Nanobody replacements against a Microbacterium DUF35 domain-containing protein

The starting design was a 116-residue nanobody that sat against its target, a DUF35 domain-containing protein from Microbacterium, mainly through CDR3 and one face of its framework. Every structure and binding outcome here was computed rather than measured.

Target: MTPDEEYWNHCARGELRLQRCDDCGAWLSPPATSCRECLSTRLTWTAASGRATVWSWIRMHRKYFAAPEFAPPYVVGMVLLEEGVRLISSIATPEGIRDPAVEPAVDAPLTLYFDEEPDAEGRRLPRFRLTEA

Starting design: QVQLQESGGGLVQAGGSLRLSCVASGRISKDNMMVWFRQAPGKERKFVAAILRSETYYAESVKGRFTISRDNAKNTVHLQMNSLKPEDTAVYYCHSARPYSIFDYWGKGTQVTVSS

In silico complex, binder last:
């Protein structure tokens, strides 16, 4: 099983997992065969907490992907996971609505959720909503 | 697996221009977003510009002064920086990622210093 397949298999189960080094505790992105900090090969796919913050965001105004989840207008963010890993995802209202008018504050807290059903490519996407205050 | 290498940084007077390049060691999918970030001393990395296929995005602080472009045949992204200001001083990092994925790549950065 490739690291890519393993990542998406965990997403299909509703879990966002990252590789973590068993020896030094570093979280890795992208996946690797050895820890970049201590060179250990003891790496474990470990569930992330699901807590994140808005690191940056943009509003997309044109359709550049065939998939419906990228239909414009929409808000795309670089989210910073509590574990120190960044990824690009949608940012929704606290109610989970992907409202294109949302303007999240930088550093605003986010909570992970997954789509209930797979997308057109068969993936359950890790998405983020603003955390209720 | 994929490595990103930035170049084109240096020292420049305020009002001057620099052109940054980011070259990937392997082919990068057209569905990867290519992003420039910058980090000033003692500060967090901040978004500068992004390109996804042909759509470009800019931080407000650089709109009209910076232009991002992409050459897929050469696996290269450029950042043309005009009308540079001292507050543009930072290490500039190239980033490549496919949305929703943790398979992302960062360059080691290139220093840009703008003197007043």
């Amino acid at each position: 099983m490739t690291p890519d397949e393993e990542y998406w298999n965990h997403c299909a189960r509703g879990e966002l997992r990252l590789q973590r080094c068993d020896d030094c505790g570093a979280w890795l992105s992208p996946p690797a065969t050895s820890c970049r900090e201590c060179l250990s090969t003891r790496l474990t796919w470990t569930a992330a907490s699901g807590r994140a913050t808005v690191w940056s965001w943009i509003r997309m105004h044109r359709k550049y992907f065939a998939a419906p989840e990228f239909a414009p207008p929409y808000v795309v963010g670089m989210v910073l996971l509590e574990e120190g890993v960044r990824l690009i995802s949608s940012i929704a209202t606290p109610e989970g609505i992907r409202d294109p008018a949302v303007e999240p504050a930088v550093d605003a807290p986010l909570t992970l959720y997954f789509d209930e059903e797979p997308d057109a490519e068969g993936r359950r996407l890790p998405r983020f909503r603003l955390t209720e205050a | 697996q994929v490595q990103l290498q930035e170049s084109g940084g240096g020292l420049v007077q305020a009002g001057g221009s620099l052109r940054l390049s980011c070259v990937a060691s392997g082919r990068i999918s057209k569905d990867n977003m290519m992003v420039w970030f910058r980090q000033a001393p003692g500060k967090e990395r901040k978004f500068v510009a992004a390109i996804l296929r042909s759509e470009t995005y800019y931080a407000e602080s650089v709109k009209g002064r910076f232009t991002i472009s992409r050459d897929n045949a050469k696996n290269t992204v450029h950042l043309q920086m005009n009308s540079l200001k001292p507050e543009d001083t930072a290490v500039y990092y190239c980033h490549s990622a496919r949305p929703y994925s943790i398979f992302d790549y960062w360059g080691k950065g290139t220093q840009v210093t703008v003197s007043s």

Numbering runs sequentially along each chain and follows no antibody scheme. In CDR3, Tyr100 made a backbone-to-backbone hydrogen bond with Ile88 in a target strand, Ile102 nestled among target Tyr7, Leu18, Pro31 and Trp45, and Phe103 lay against the target's N-terminal helix. Framework residues Phe37, Arg45 and Phe47 covered target Trp55, Ile58 and Met78. Each round placed its replacements in the best binder so far, called the parent sequence, and was judged against it.

1. Introducing Tyr100Asp was predicted to lower binding sharply. The tyrosine had rested against target Ser89, Leu125 and Pro126 and hydrogen-bonded to Arg127, while its backbone bonded to Tyr7 and Ile88. The variant could not be placed reliably on the target. A short, charged aspartate presumably could not cover the surface that the ring had, and the replacement was dropped.

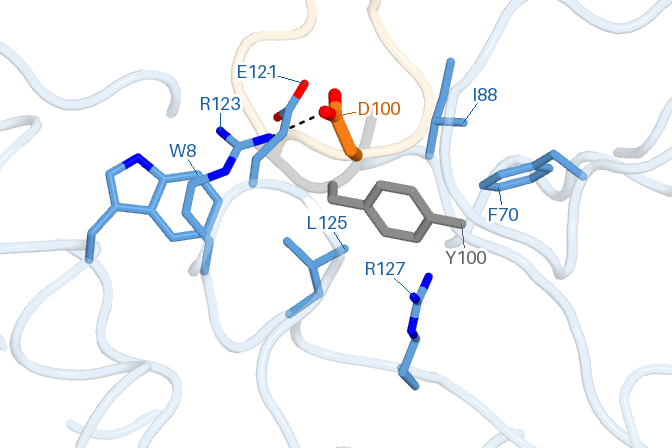
Tyr100Asp, with the old side chain in gray, the new one in orange and target residues including Phe70, Ile88, Leu125 and Arg127 in blue. Throughout, dashed lines are the polar contacts of just the one model drawn; the discussion ignores those that don't recur across predictions.

2. Carrying Pro99Leu, the binder was predicted to bind about as before. This CDR3 proline had touched target Phe70 and Ile88, and leucine kept only Ile88. Elsewhere, binder Leu52 and Glu55 reached target Tyr64 and Arg62, while binder Arg45 came near the like-charged target Arg86. Gains and losses may have cancelled, and the parent sequence stayed.

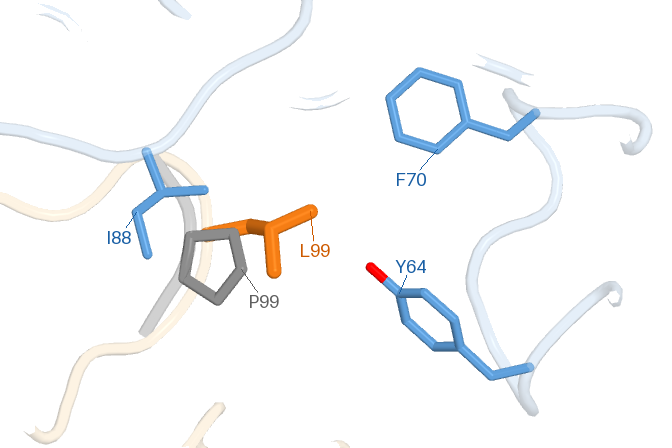
Pro99Leu beside target Tyr64, Phe70 and Ile88.

3. For Ser101Leu, the predicted change in binding was a large decrease. The CDR3 serine had only grazed target Tyr7, Trp8 and Leu87, yet leucine left no dependable model of the complex and was discarded. A lightly contacting residue can still occupy a tight space, and this one probably had little room to grow.

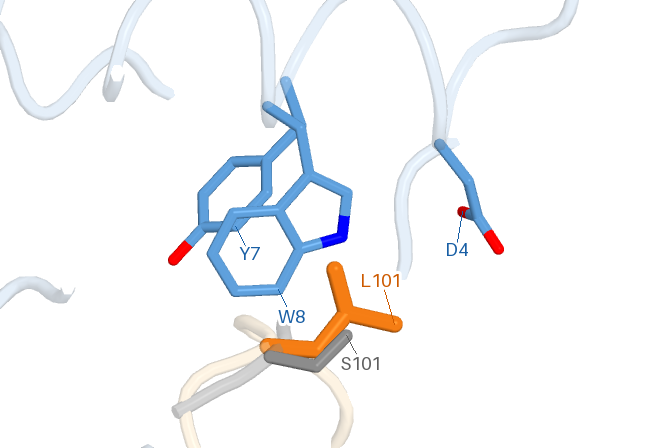
Ser101Leu with target Asp4, Tyr7 and Trp8.

4. With Lys30Ser/Asp31Ser/Glu55Tyr in place, predicted binding rose. In CDR2, Glu55 had just brushed target Tyr64, whereas tyrosine lay along the target loop at Phe65, Ala66, Ala67 and Pro68. Binder Leu52 and Met33 also gained contacts with that loop, although Pro99 lost target Ile88. In CDR1, position 30 still made no lasting contact, and Ser31 only skimmed target Glu69. An aromatic ring on a largely nonpolar stretch is a plausible explanation, but no replacement was tested alone. All three entered the parent sequence.

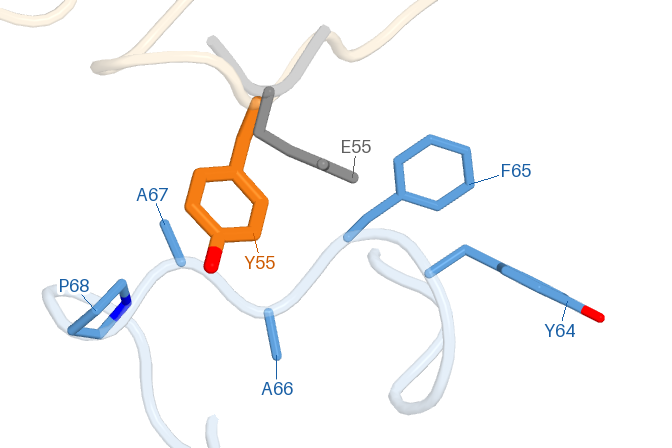
Glu55Tyr with target Tyr64 through Pro68, the old binder laid onto the new pose.

5. Tyr100Arg was worth a look because it severely impaired predicted binding. By now the tyrosine also touched target Trp8 and Phe70 and hydrogen-bonded to the backbone of Glu69. Arginine gave no trustworthy pose and was not kept. Since both charges had fared badly here, the site seemed to prefer a neutral ring between its hydrophobic neighbors.

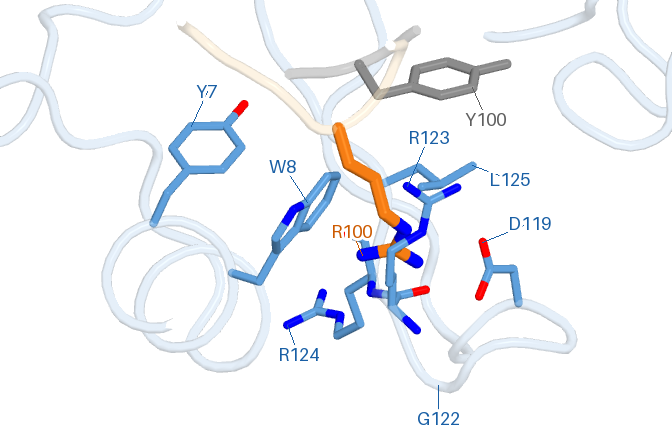
Tyr100Arg laid onto the earlier design's pose, near target Tyr7, Trp8, Arg123 and Leu125.

6. Tyr100Val/Ile102Tyr/Phe103Met was probably a much worse binder, according to the prediction. It changed three engaged CDR3 side chains at once: the ring at 100, the isoleucine in the target's hydrophobic pocket around Leu18 and Trp45, and the phenylalanine on target Pro3, Asp4 and Pro31. No reliable complex emerged. Lost packing and crowding were both possible, but the blame could not be divided, and the set was dropped.

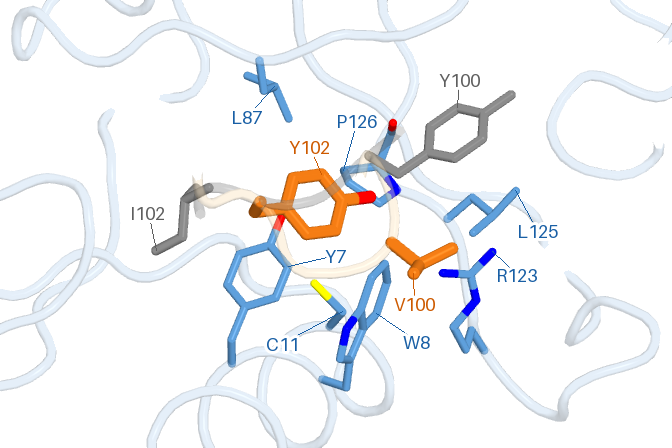
Tyr100Val and Ile102Tyr laid onto the earlier design's pose, with target Tyr7, Trp8, Leu87 and Leu125.

7. Introducing Arg98Tyr/Pro99Tyr/Tyr100Phe was expected to lower binding greatly. Phe100 kept the backbone bonds to target Tyr7 and Ile88 but lost the hydrogen bond to Glu69 and the packing against Trp8 and Phe70. Binder Tyr99 met target Val76 and Ile88 instead of Phe70, and Tyr98 found no steady partner. The salt bridge from binder Arg45 to target Asp107 also went, as did binder Leu52's contacts with target Ala67 and Glu69. Keeping a ring and its backbone bonds was apparently not enough in this combination, which was set aside.

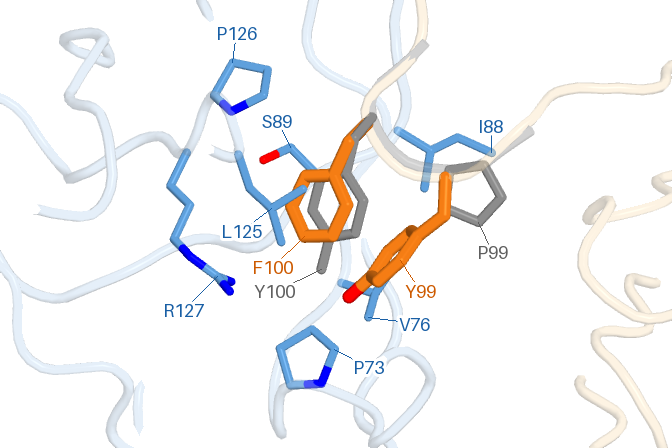
Tyr100Phe and Pro99Tyr among target Val76, Ile88, Ser89, Leu125 and Arg127.

8. Carrying Arg98Gly, the binder was predicted to bind far less readily. The arginine had made only marginal contact with target Asp4, so its contacts did not explain why the variant lacked a convincing pose. Glycine may have made CDR3 too flexible to hold its shape. Arginine stayed.

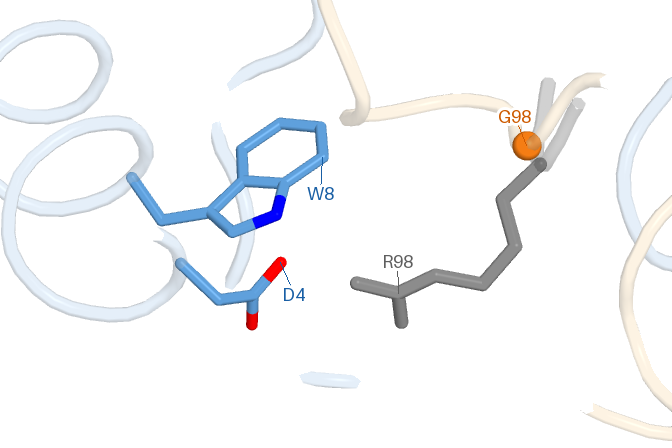
Arg98Gly laid onto the earlier design's pose, with target Asp4 and Trp8.

9. For Ile102Asn, the computed change in binding was a steep decrease. Isoleucine had filled the pocket formed by target Tyr7, Leu18, Pro31, Trp45 and Val85, with its backbone bonded to Ser29. The asparagine variant could not be positioned with confidence and was rejected. The two side chains are not far apart in size, so the likely problem was the cost of burying a polar amide among nonpolar groups.

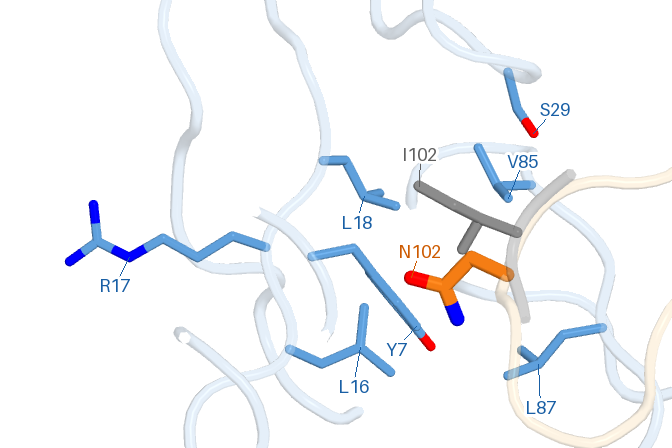
Ile102Asn laid onto the earlier design's pose, among target Tyr7, Leu18, Ser29 and Val85.

10. With Leu52Tyr in place, modelled binding rose. This CDR2 leucine had leaned on target Ala67, Glu69 and Phe70. Tyrosine preserved those contacts and added a hydrogen bond to Glu69, probably benefiting from a ring that packs and a hydroxyl that suits a polar partner. Binder Glu60 also gained a hydrogen bond to target His61, and binder Tyr100 settled against Glu69. The replacement was carried forward.

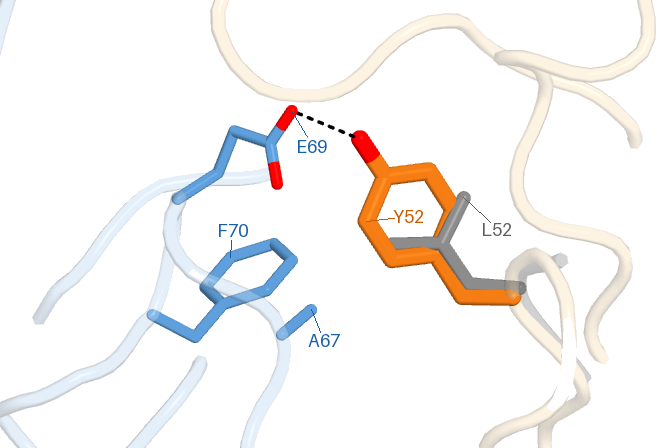
Leu52Tyr beside target Ala67, Glu69 and Phe70.

11. Arg53Lys deserved a look because it hardly moved predicted binding. The CDR2 arginine had formed a salt bridge with target Glu69, whereas lysine made no persistent contact, and binder Tyr100 lost its hold on target Glu69 and Phe70. The bridge therefore seemed dispensable, at least while the position stayed positive. The parent sequence kept arginine.

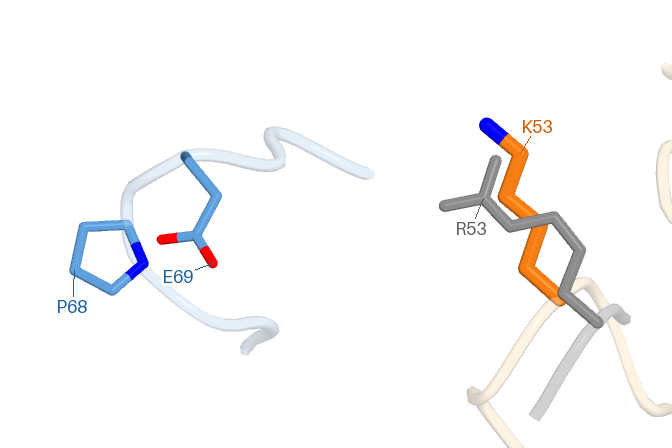
Arg53Lys with target Pro68 and Glu69.

12. Tyr52Leu/Tyr55Glu/Asp104Glu came out of the calculation as probably a worse binder. With both CDR2 tyrosines reverted, Leu52 had no stable contact, and Glu55 kept target Phe65 but not Ala66 or Ala67. In CDR3, Glu104 lay against target Arg86 instead of hydrogen-bonding to Ser29. Binder Met33, Arg53 and Glu60 lost contacts too. This fitted a role for the two rings, although the third replacement may have contributed. None was kept.

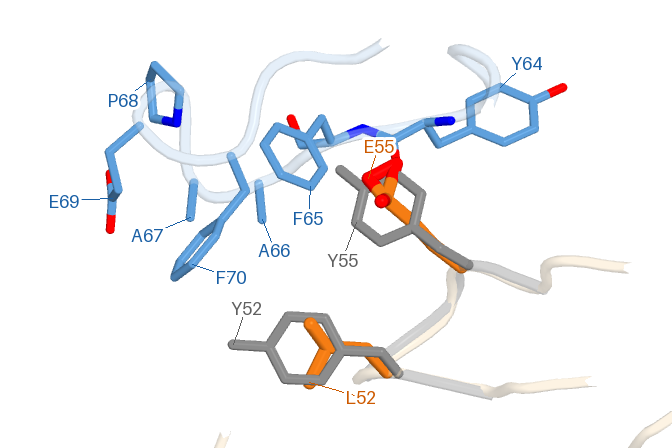
Tyr55Glu and Tyr52Leu along target Tyr64 through Phe70.

13. Introducing Arg53Asp was predicted to lower binding. As with lysine, the salt bridge to target Glu69 disappeared, so that loss alone was an unlikely cause. A negative charge near Glu69 may have unsettled the surrounding interface, where binder Tyr52 stopped packing against it, Met33 left target Phe70 and Glu60 lost its bond to target His61. Arginine again stayed.

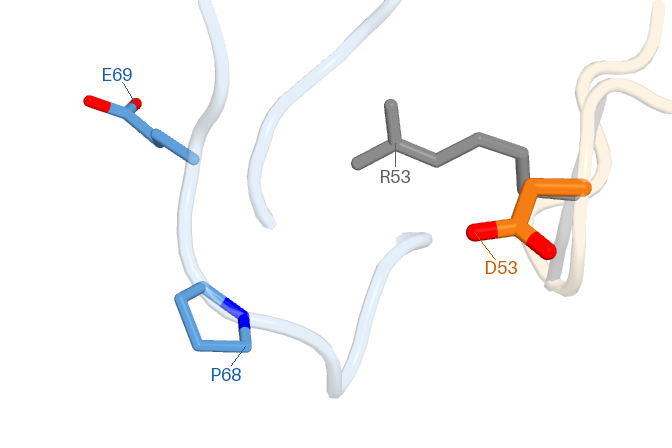
Arg53Asp with target Pro68 and Glu69.

14. Carrying Tyr55Ser/Ile102Leu/Tyr105Leu, the binder was expected to bind much less readily. Ser55 touched target Tyr64 in place of Phe65 through Ala67. Leu102 retained most of the pocket but missed target Val85, and Leu105 gave up the tyrosine's contact with target Pro30. Binder Tyr57 gained a contact, while Met33, Glu44 and Phe47 lost some. Packing losses at several sites may have added up, but no single replacement was isolated, and the set was dropped.

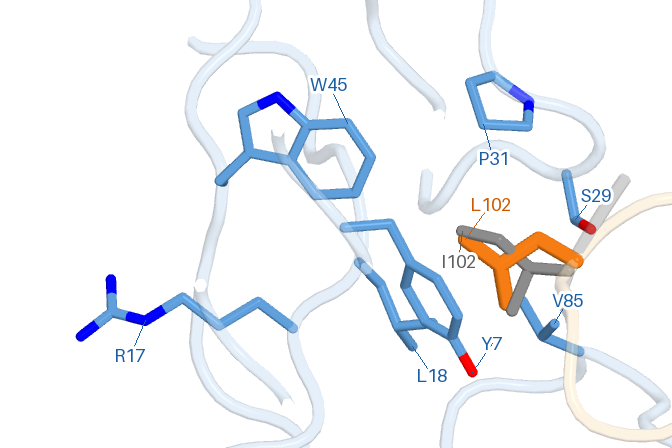
Ile102Leu among target Tyr7, Leu18, Pro31, Trp45 and Val85.

15. For Tyr57Lys, the predicted change in binding was a large decrease. The CDR2 tyrosine had rested on target Met60, while lysine lay against Ile58. Farther away, binder Phe37 lost target Ser56, and binder Arg45 lost both its hydrogen bond to the backbone of target Trp55 and its salt bridge with Asp107. The ring may thus have helped seat the framework face, and it was retained.

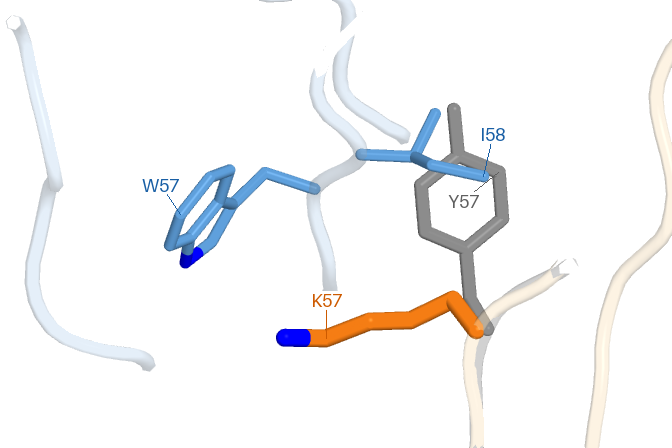
Tyr57Lys with target Trp57 and Ile58, the old binder laid onto the new pose.

16. With Met34Asp in place, computed binding rose. Neither residue at this CDR1 position made steady contact with the target, so direct contacts did not explain the gain. Elsewhere, binder Arg98 traded a salt bridge with target Asp4 for one with Glu121 and lay against Arg123, while target Ile88 met binder Phe47 instead of Met33 and His95. An indirect shift in how the binder sat was possible. Asp34 joined the parent sequence.

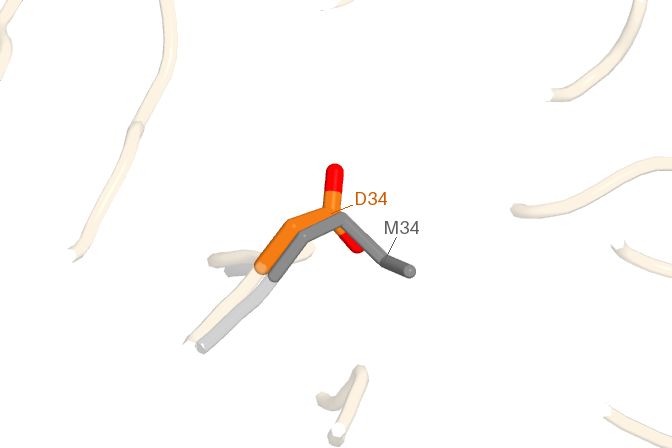
Met34Asp, with no target residue close enough to be drawn.

17. Tyr58His merited a look because it left predicted binding about level. Both side chains at this CDR2 position only brushed target Ile58, which suggested that little depended on which ring was there. The parent sequence was unchanged.

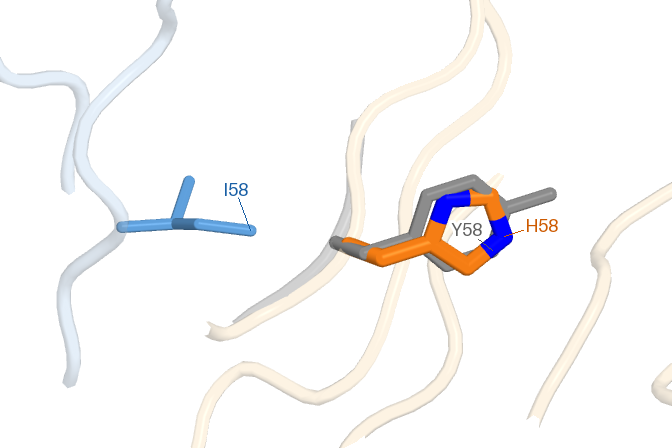
Tyr58His beside target Ile58.

18. Ser101Glu was, by prediction, probably a far worse binder. Glutamate pressed against target Trp8, which serine had only grazed. Binder Met33 and Ile102 gained contacts, but Phe47 lost target Ile88 and Arg98 lost its salt bridge with target Glu121. Together with leucine in round 3, this suggested that a larger side chain fitted poorly here, whether nonpolar or charged. Serine stayed.

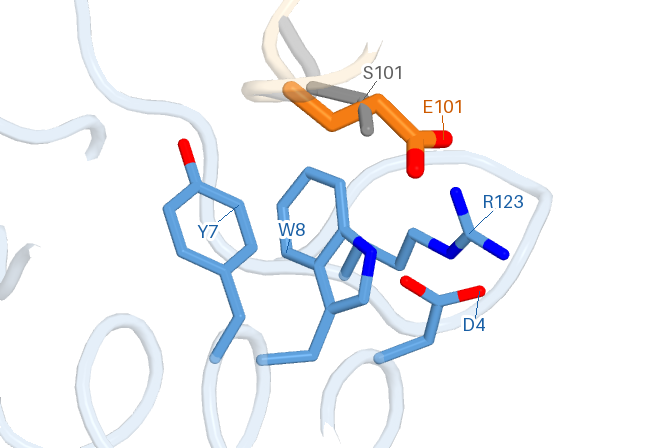
Ser101Glu with target Asp4, Tyr7, Trp8 and Arg123.

The best design overall came from round 16 and carried Lys30Ser/Asp31Ser/Met34Asp/Leu52Tyr/Glu55Tyr. It was predicted to bind far better than the starting design, with a confidently modelled interface.

Final design: QVQLQESGGGLVQAGGSLRLSCVASGRISSSNMDVWFRQAPGKERKFVAAIYRSYTYYAESVKGRFTISRDNAKNTVHLQMNSLKPEDTAVYYCHSARPYSIFDYWGKGTQVTVSS

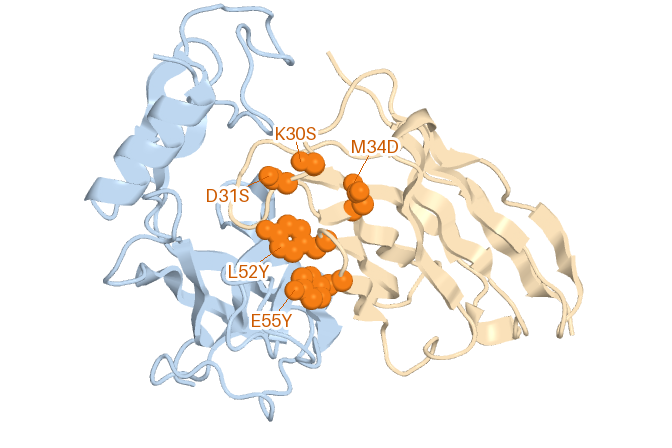
The whole final complex, with the target in pale blue, the binder in pale orange and side chains that differ from the start as orange spheres.

Against this target, the predictions favored keeping the CDR3 core intact: tyrosine at 100 with its backbone paired to target Ile88, a small serine at 101, and hydrophobic isoleucine at 102 in the pocket around target Leu18 and Trp45. Binder Phe103 and Tyr105 added packing nearby, though they were only ever changed in combinations. Binder Tyr57 on target Met60 was much preferred to lysine, and the framework's Phe37, Arg45 and Phe47, never themselves replaced, covered the target's strands.

Beyond that core, the predictions favored tyrosines at binder positions 52 and 55 against the target loop from Phe65 to Phe70, with the cleaner evidence at 52. They accepted either arginine or lysine at 53 and preferred aspartate to methionine at 34, for unclear reasons. They argued against charge at binder position 100, bulk at 101, a polar side chain at 102, glycine at 98 and an acid at 53 near target Glu69.